The surface that the binder covers lies on an adenine DNA glycosylase from the Nitrospinae/Tectomicrobia group, a DNA repair enzyme. It consists of a helix near the start of the chain and neighbouring loops, and it is rich in arginine, whose side chain is a hydrocarbon stem ending in a flat, positively charged group.

Target sequence: MSNKTENNPKSPRLAPPERRRFRRRILGWYAREKRELPWRGEKDPYRIWVSEAMLQQTRVETVRLRYPAFIARFPTLAAMADASLDAVLAEWQGLGYYGRARNLHRAAREVMNQGGGAMPETRDALLALPGVGPYMAGAIASIAFGERCAAVDGNVQRVMSRVLNLSLVIDSSPAQQAIRQETQALVPRARPGDFNQALMDLGARICLPKTPDCARCPVHDLCAGRSAGTQNELPVKTTKKPPAPYTLIQFRAERNGLVLLSQREKTGLFGGLWELPGFMVEGHLEKADRRRLKAQCAKLLGPGWRPGRELARITRTLTHRKILFVVHLAENSGKGTPPASQDGRLWASEEDFRALAVSTAQRAVWRAAKSALRSLEGK

Starting binder, a 68-residue minibinder: MSEKELRRFLRREFDRERDELYEEHGLDTEGNEEAFDIYYDIMSEGGDLEEELKELREEYPELFRRRR

The predicted pose of the binder on its target:
Amino acid sequence: MSNKTENNPKSPRLAPPERRRFRRRILGWYAREKRELPWRGEKDPYRIWVSEAMLQQTRVETVRLRYPAFIARFPTLAAMADASLDAVLAEWQGLGYYGRARNLHRAAREVMNQGGGAMPETRDALLALPGVGPYMAGAIASIAFGERCAAVDGNVQRVMSRVLNLSLVIDSSPAQQAIRQETQALVPRARPGDFNQALMDLGARICLPKTPDCARCPVHDLCAGRSAGTQNELPVKTTKKPPAPYTLIQFRAERNGLVLLSQREKTGLFGGLWELPGFMVEGHLEKADRRRLKAQCAKLLGPGWRPGRELARITRTLTHRKILFVVHLAENSGKGTPPASQDGRLWASEEDFRALAVSTAQRAVWRAAKSALRSLEGK
Amino acid sequence: MSEKELRRFLRREFDRERDELYEEHGLDTEGNEEAFDIYYDIMSEGGDLEEELKELREEYPELFRRRR
């Protein structure tokens, strides 16, 4: 290439007639192939909001099972706003990522207090609500209110990276901008909510993460990735890092048949959930430092409490973390005052534990530690 | 022009051109919301209606058969 200025390519785009063909094919496919789901066809913006909040990071099959009971318990925005946070979190069990439930509850209370119970009707106004990001705002605005705006989730990102044959790393700012811009251009003026749902369904059922089913894809002839044969290599991801290793060291303190639980702060991992008192460290520890265990046990339970033997060791892999749970018996060999039940701490019976909002990991930890104690007592 | 005003304008144009769209292109315009949605999609973006309807006849023949 002598003497020519190299021109950086613009973000890839479909031509306007191609966009119209894309819309028609996606909507036609959706009309024929859409699934029977409890939230499908719903017109109540609150109920759409609930389903979209559940679907953000939970499989359709799980949401399908849990959504009807959740709506039966909290049938309206007012019912959600009037409920205690603990009741909402308890009903959210099994869906994971409990920050969604907290944000939904807080946003419902804000709508009731500030808006007189009327949901904001635009994407921009919805963005002002707690926990409502660009995806959620676009989903609610388009599905419930007919606004012509994109709703871009992980499924849509994958589909669009392939349609555009996007060689940029998917998490990069230019890739995100290209996907957002072209997806927005694709959203039709008529039936924008159906289009957004159809595009998400295409990613979930046809344009799969592994081995997309291009033979069944209604837009295969409009897909630059399919045309180039690169669809199996898209989206381009960063080098996949293994989940970061952590150890959560926990203490099981028993008194009069009750076990001490503490509630996590409302933000962060497992926020607002109840668990055995403990502390997190980076890495997977083969042996706990005895000085650290003593200091943390005393900090969490009081100076009369000392760490005893290890009861259980369980590993769970979360999206970004691999957590080794290590449970130690906590012993009070002195006459120190036990910690009181108060805000964020509870001496819990087995029945209390079953009713509380706890993670599935904590339920496994509870059972393993209980089993270990029974074995020790039998010696 | 707001999106609502544009839709109302194009609805009126679609209804006014109903007989012509049927006679010249075979488009089933009466009571057919899909036909209007496609018309709206094309015309709101300044597309070539005649050219795109030729493509549509092959791809969506049901839009051209309802008056048999």
């Amino acid at each position: 290439m002598s003497n020519k200025t190299e021109n950086n390519p613009k973000s890839p785009r479909l031509a306007p007639p191609e966009r119209r063909r894309f819309r028609r094919r996606i909507l036609g496919w959706y009309a024929r192939e859409k699934r029977e789901l409890p939230w499908r066809g719903e017109k109540d913006p609150y109920r759409i909001w609930v389903s979209e909040a559940m679907l953000q990071q939970t499989r359709v099959e799980t949401v399908r099972l849990r959504y009807p009971a959740f709506i039966a318990r909290f049938p309206t925005l007012a019912a959600m706003a009037d409920a205690s946070l603990d009741a909402v979190l308890a009903e959210w069990q099994g869906l994971g990522y409990y920050g969604r439930a907290r944000n939904l509850h807080r946003a419902a209370r804000e709508v009731m207090n500030q808006g007189g119970g009327a949901m904001p009707e635009t994407r921009d106004a919805l963005l002002a609500l707690p926990g409502v990001g660009p995806y959620m705002a676009g989903a609610i605005a388009s599905i419930a209110f007919g606004e012509r705006c994109a709703a871009v989730d992980g499924n849509v990102q994958r589909v669009m990276s392939r349609v555009l044959n996007l060689s940029l790393v998917i998490d990069s700012s230019p890739a995100q901008q290209a996907i957002r811009q072209e997806t927005q251009a694709l959203v039709p003026r008529a039936r924008p909510g159906d289009f957004n749902q159809a595009l998400m369904d295409l990613g979930a059922r046809i344009c799969l993460p592994k081995t997309p089913d291009c033979a069944r894809c209604p837009v295969h002839d409009l897909c630059a990735g399919r045309s180039a044969g690169t669809q199996n290599e898209l989206p381009v991801k960063t080098t996949k890092k293994p989940p970061a290793p952590y150890t959560l060291i926990q203490f099981r303190a028993e008194r009069n048949g009750l076990v001490l639980l503490s509630q996590r702060e409302k933000t962060g991992l497992f926020g607002g959930l109840w668990e055995l008192p403990g502390f997190m460290v980076e890495g997977h520890l083969e042996k706990a430092d005895r000085r650290r265990l003593k200091a943390q046990c005393a900090k969490l339970l009081g100076p009369g409490w000392r760490p005893g033997r290890e009861l259980a060791r369980i590993t769970r892999t979360l999206t970004h973390r691999k957590i080794l749970f290590v449970v130690h018996l906590a012993e009070n060999s002195g006459k120190g005052t036990p910690p009181a039940s108060q805000d964020g701490r509870l001496w819990a019976s087995e029945e209390d534990f079953r009713a509380l909002a706890v993670s599935t990991a904590q339920r496994a930890v509870w059972r393993a530690a209980k089993s270990a104690l029974r074995s020790l007592e039998g010696k | 022009m707001s999106e609502k005003e544009l839709r109302r304008f194009l609805r009126r144009e679609f209804d006014r051109e109903r007989d012509e769209l049927y006679e010249e292109h075979g488009l089933d315009t009466e009571g057919n919301e899909e036909a209007f949605d496609i018309y709206y999609d094309i015309m709101s973006e300044g597309g070539d209606l005649e050219e795109e309807l030729k493509e549509l006849r092959e791809e969506y023949p049901e839009l051209f058969r309802r008056r048999r």

All structures and binding outcomes here are computational predictions, and none has been measured. Each variant is built from, and compared with, the reference, meaning the best design so far. Substitutions always refer to the binder.

## Variant 1: E45R

Q: The starting design cannot be placed on the target with confidence, so E45, in the binder's second helix, has no known partner. What happens when E45R reverses its charge?

A: The variant scores below the reference and is set aside. Its position on the target is still uncertain, so no contact explains the result, although added positive charge may be a poor match for so many arginines.

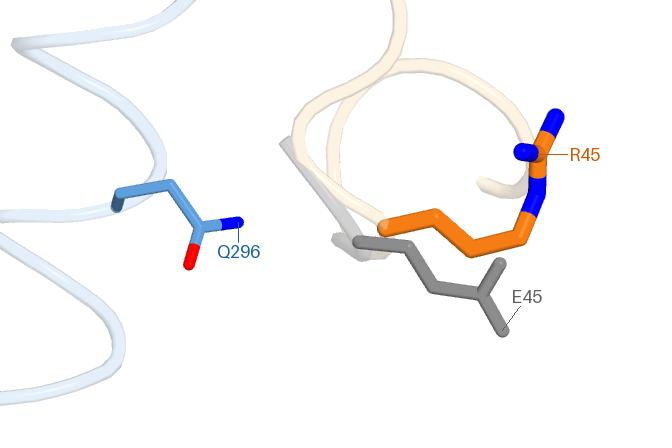
E45R near target Q296, with the old binder laid onto the new pose, the old side chain in gray, the new one in orange and the target in blue. In every panel, a dashed line is a polar contact in that particular model; a bond that most other predictions lack is treated as absent in the text.

## Variant 2: D37Y

Q: D37, also in the second helix, likewise has no reliable contacts. How does D37Y, an aromatic ring in place of a small acid, fare?

A: It is predicted to improve binding and becomes the reference. The binder now has a defined position, with Y37 lying against target loop residues A190 and R191. A broad ring can cover both an alanine and an arginine stem, which may help to anchor the helix.

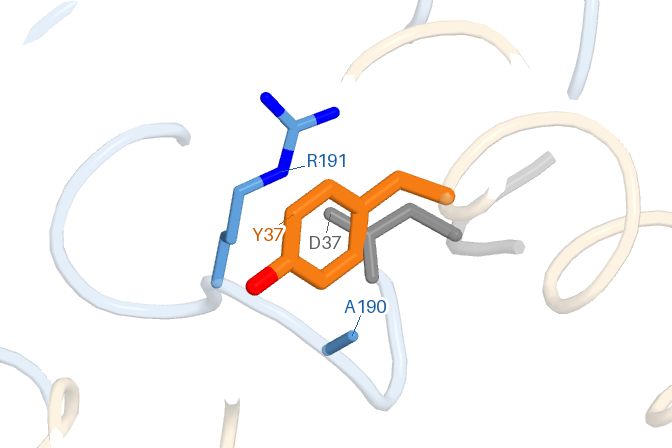
D37Y with target A190 and R191.

## Variant 3: S44R

Q: Binder S44, two turns further along, only grazes target R189. What does the much longer side chain of S44R do there?

A: This variant scores far below the reference and is discarded. The model can no longer settle on a position for the binder. A bulky cation next to R189 probably brings both crowding and repulsion.

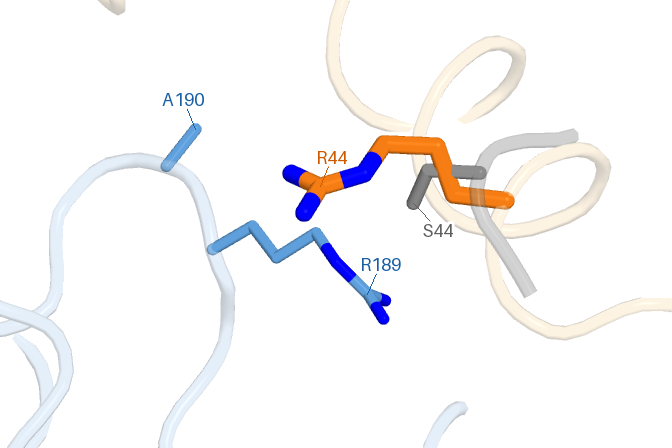
S44R with target R189 and A190, the variant laid onto the earlier design's pose.

## Variant 4: Y60F

Q: Y60, in the loop after the binder's third helix, rests against target R24. Does it matter that Y60F removes its hydroxyl?

A: Yes, the substitution is predicted to boost binding, and it is carried forward. F60 rests against R24 just as the tyrosine did, so the contacts alone do not explain the gain. Perhaps the ring does the useful work, while the hydroxyl is costly to shield from water.

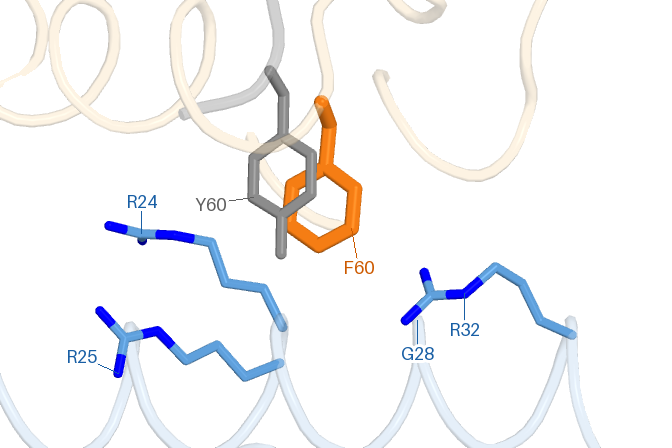
Y60F with target R24, R25, G28 and R32.

## Variant 5: L56Q

Q: L56, in the third helix, makes only glancing contact with target R24. What follows from L56Q, which puts a polar amide there?

A: Predicted binding is severely impaired, and the reference stands. The binder's placement becomes unreliable. Despite its light contact, leucine may supply a nonpolar surface that supports the binder's own fold or shelters the stem of R24, a role that suits glutamine poorly.

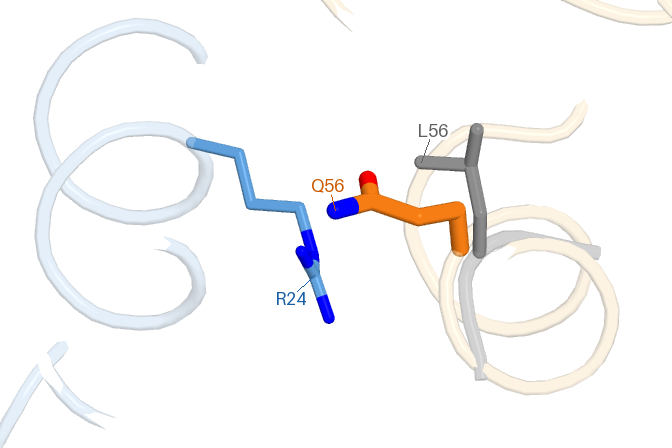
L56Q with target R24, the variant laid onto the earlier design's pose.

## Variant 6: L56V

Q: Starting again from the leucine that brushes target R24, how does the shorter, branched side chain of L56V compare?

A: Valine scores above leucine and joins the reference. Although smaller, V56 makes fuller contact with R24, possibly because it lets the helix sit closer. Together with the glutamine result, this suggests a position suited to a compact hydrophobic residue.

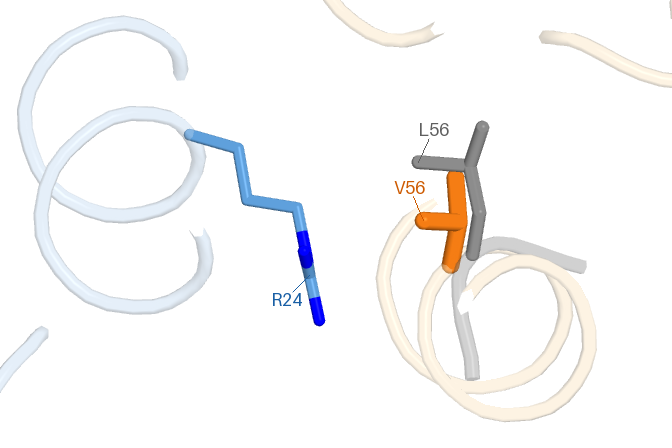
L56V with target R24.

## Variant 7: E52Q/E55Q

Q: In the third helix, E52 forms salt bridges with target R20 and R24, and E55 with R21 and R24. What is the effect of E52Q/E55Q, which keeps their shape but removes their charge?

A: The pair is predicted to diminish binding sharply and is not kept. No dependable binding position remains. Glutamine can still form hydrogen bonds, so the negative charge is probably what matters, though the contribution of each position cannot be separated.

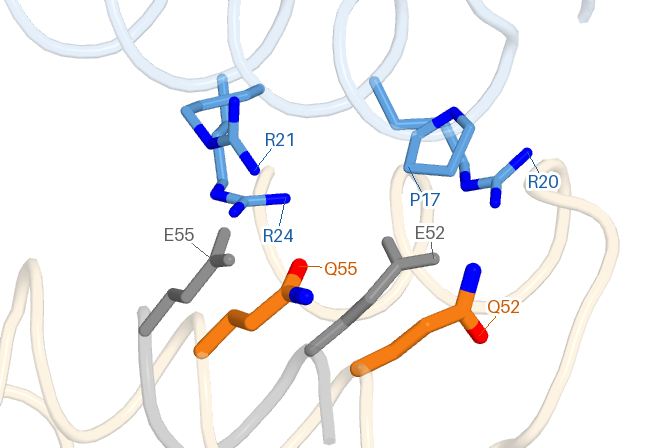
E52Q/E55Q with target P17, R20, R21 and R24, the variant laid onto the earlier design's pose.

## Variant 8: E45W/E55W

Q: Binder E45 now lies against target R20 and pairs with the charges of R20, R23 and R189, while E55 pairs with R21 and R24. How does E45W/E55W do, offering those arginines large rings?

A: It falls far below the reference, which stays unchanged. Once again the binder cannot be placed with confidence. Tryptophan can stack on arginine, but that apparently does not replace these salt bridges, and the rings may also be too large. Either substitution, or both, could be responsible.

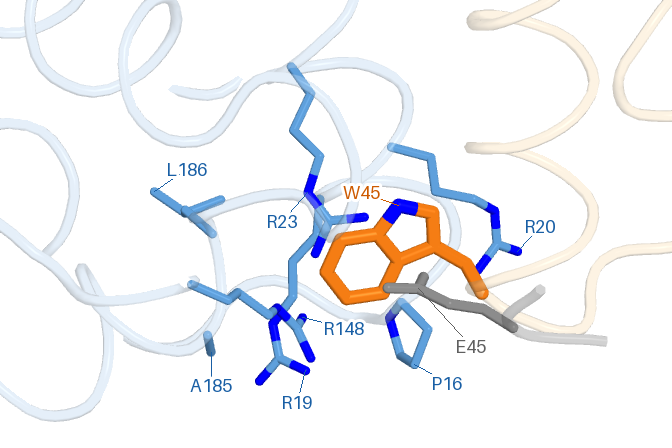
E45W from the E45W/E55W variant with target P16, R19, R20, R23, R148, A185 and L186, the variant laid onto the earlier design's pose.

## Variant 9: E3M/Y37D

Q: E3, in the binder's first helix, has no consistent target contact, and Y37 covers target A190 and R191. What comes of E3M/Y37D, which adds a methionine and restores the original aspartate?

A: The combination is predicted to impair binding, so E3 and Y37 stay. M3 just reaches target R189, while D37 touches A190 and forms a salt bridge with R191. Binder S44 gains a hydrogen bond to R189, but salt bridges are lost between binder E34 and R191 and between binder E59 and R24.

A new charge pair therefore need not be a net gain. The result agrees with the earlier preference for tyrosine at 37, though E3M may share the blame.

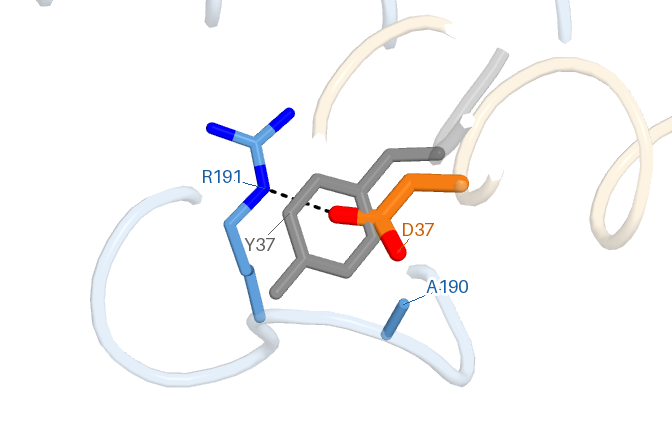
Y37D from the E3M/Y37D variant with target A190 and R191.

## Variant 10: E17S/Y40W

Q: E17, in the first helix, makes no lasting contact with the target, while Y40, in the second, lies against target R189 and A190. Where does E17S/Y40W land, with a smaller residue at one site and a larger ring at the other?

A: It scores above the reference and replaces it. S17 remains off the interface, and W40 covers the same residues as the tyrosine. Target R189 also gains a salt bridge from binder E3, along with a hydrogen bond and close packing from binder S44. The larger ring may help seat this target loop, but neither substitution is tested alone, so the credit belongs to the pair.

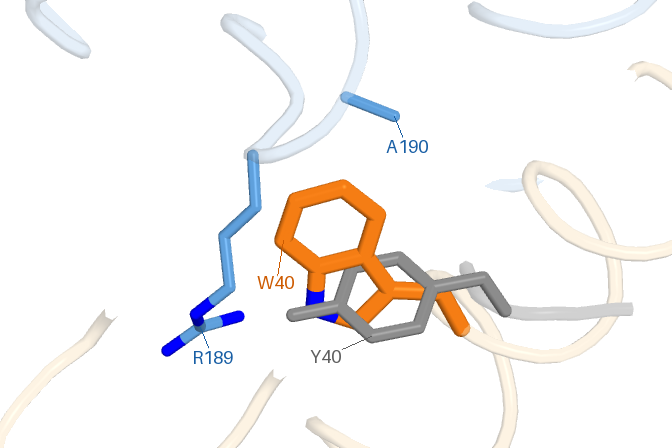
Y40W from the E17S/Y40W variant with target R189 and A190.

## Variant 11: E13R

Q: Binder E13, in the first helix, has no persistent partner on the target. Does reversing its charge with E13R make a difference?

A: It does: predicted binding is diminished, and the glutamate is retained. R13 also stays clear of the target, yet binder E3 and S44 lose their contacts with target R189. The effect seems indirect, perhaps through a shift of the first helix or a less favorable charge distribution.

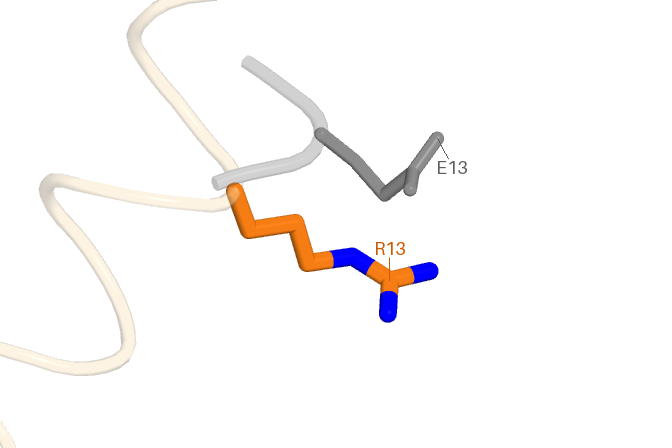
E13R, with no target residue close enough to be drawn.

## Variant 12: R7E

Q: Binder R7, in the same helix, also lacks a steady contact. What does the opposite charge reversal, R7E, bring?

A: The variant scores about level with the reference and is not adopted. E7 finds no regular partner either. Making the binder more negative does not appear to be enough in itself, so the placement of an acid probably matters.

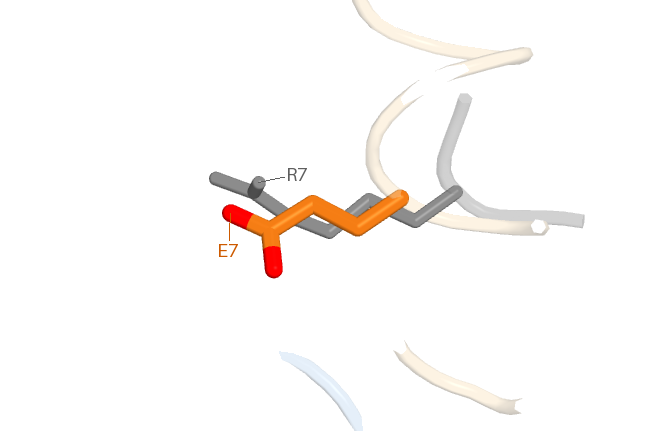
R7E, with no target residue close enough to be drawn.

## Variant 13: E59Y

Q: E59, at the end of the third helix, forms salt bridges with target R24 and R25. How does E59Y, another exchange of acid for aromatic, turn out?

A: It is predicted to impair binding greatly, and E59 stays. Y59 lies against target R24, R25 and G28, but cannot form salt bridges.

The rest of the interface shifts too. Binder Y37 trades target R191 for R189, binder D41 pairs with R189, and binder E45 reaches target P16. Meanwhile binder I38 loses target R24, and binder W40 loses target A190. The new packing seems a poor substitute for the charge pairing and the original fit.

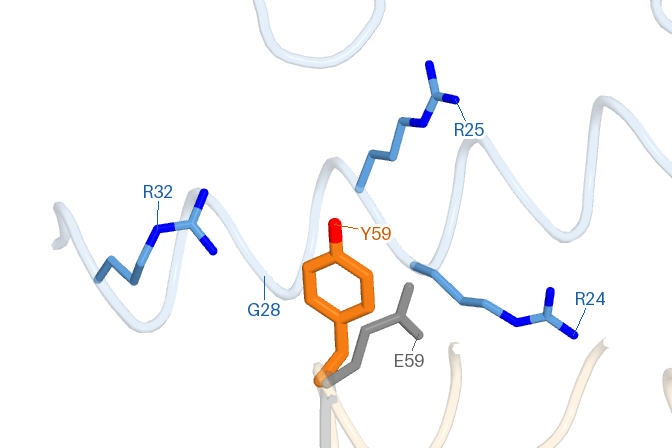
E59Y with target R24, R25, G28 and R32, the old binder laid onto the new pose.

## The resulting design

The best design is variant 10, which carries E17S/D37Y/Y40W/L56V/Y60F. It scores far above the start, and its interface is predicted with confidence.

Final binder: MSEKELRRFLRREFDRSRDELYEEHGLDTEGNEEAFYIYWDIMSEGGDLEEELKEVREEFPELFRRRR

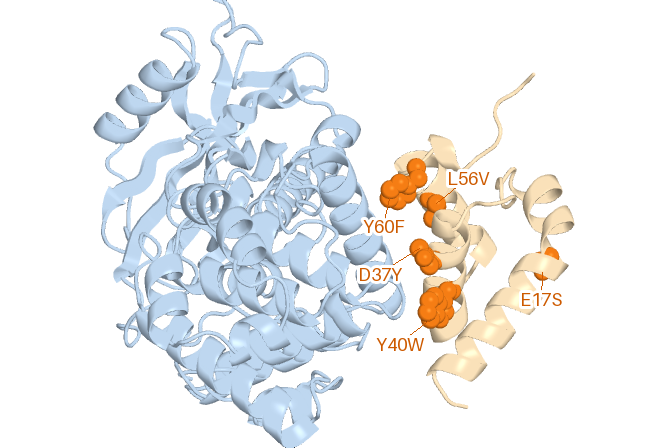
The whole final complex, with the target in pale blue, the binder in pale orange and the side chains that differ from the start as orange spheres.

## What this target wants

The predictions favor acids placed directly against the target's arginines. Binder E52, E55 and E59 pair with the row formed by target R20, R21, R24 and R25, while binder E45 reaches R20, R23, R148 and R189. Among these, only E59 is changed alone in a well-defined interface. Further modelled salt bridges join binder E3 to R189, E34 to R191 and D41 to R23.

Around these charges, the predictions favor close packing. Over the target loop from R189 to R191, that means tyrosine at binder position 37, probably tryptophan at 40, and a small residue such as serine at 44. Against target R24, it means valine at 56 and phenylalanine at 60, which also touches G28. Binder I38 and I42 lie against R24 and R20 respectively, but are never varied.

The predictions disfavor replacing the central glutamates with amides or rings, putting glutamine at 56, and introducing arginine at 44, 45 or even the non-contacting position 13. Extra negative charge at position 7, away from the interface, brings no predicted benefit.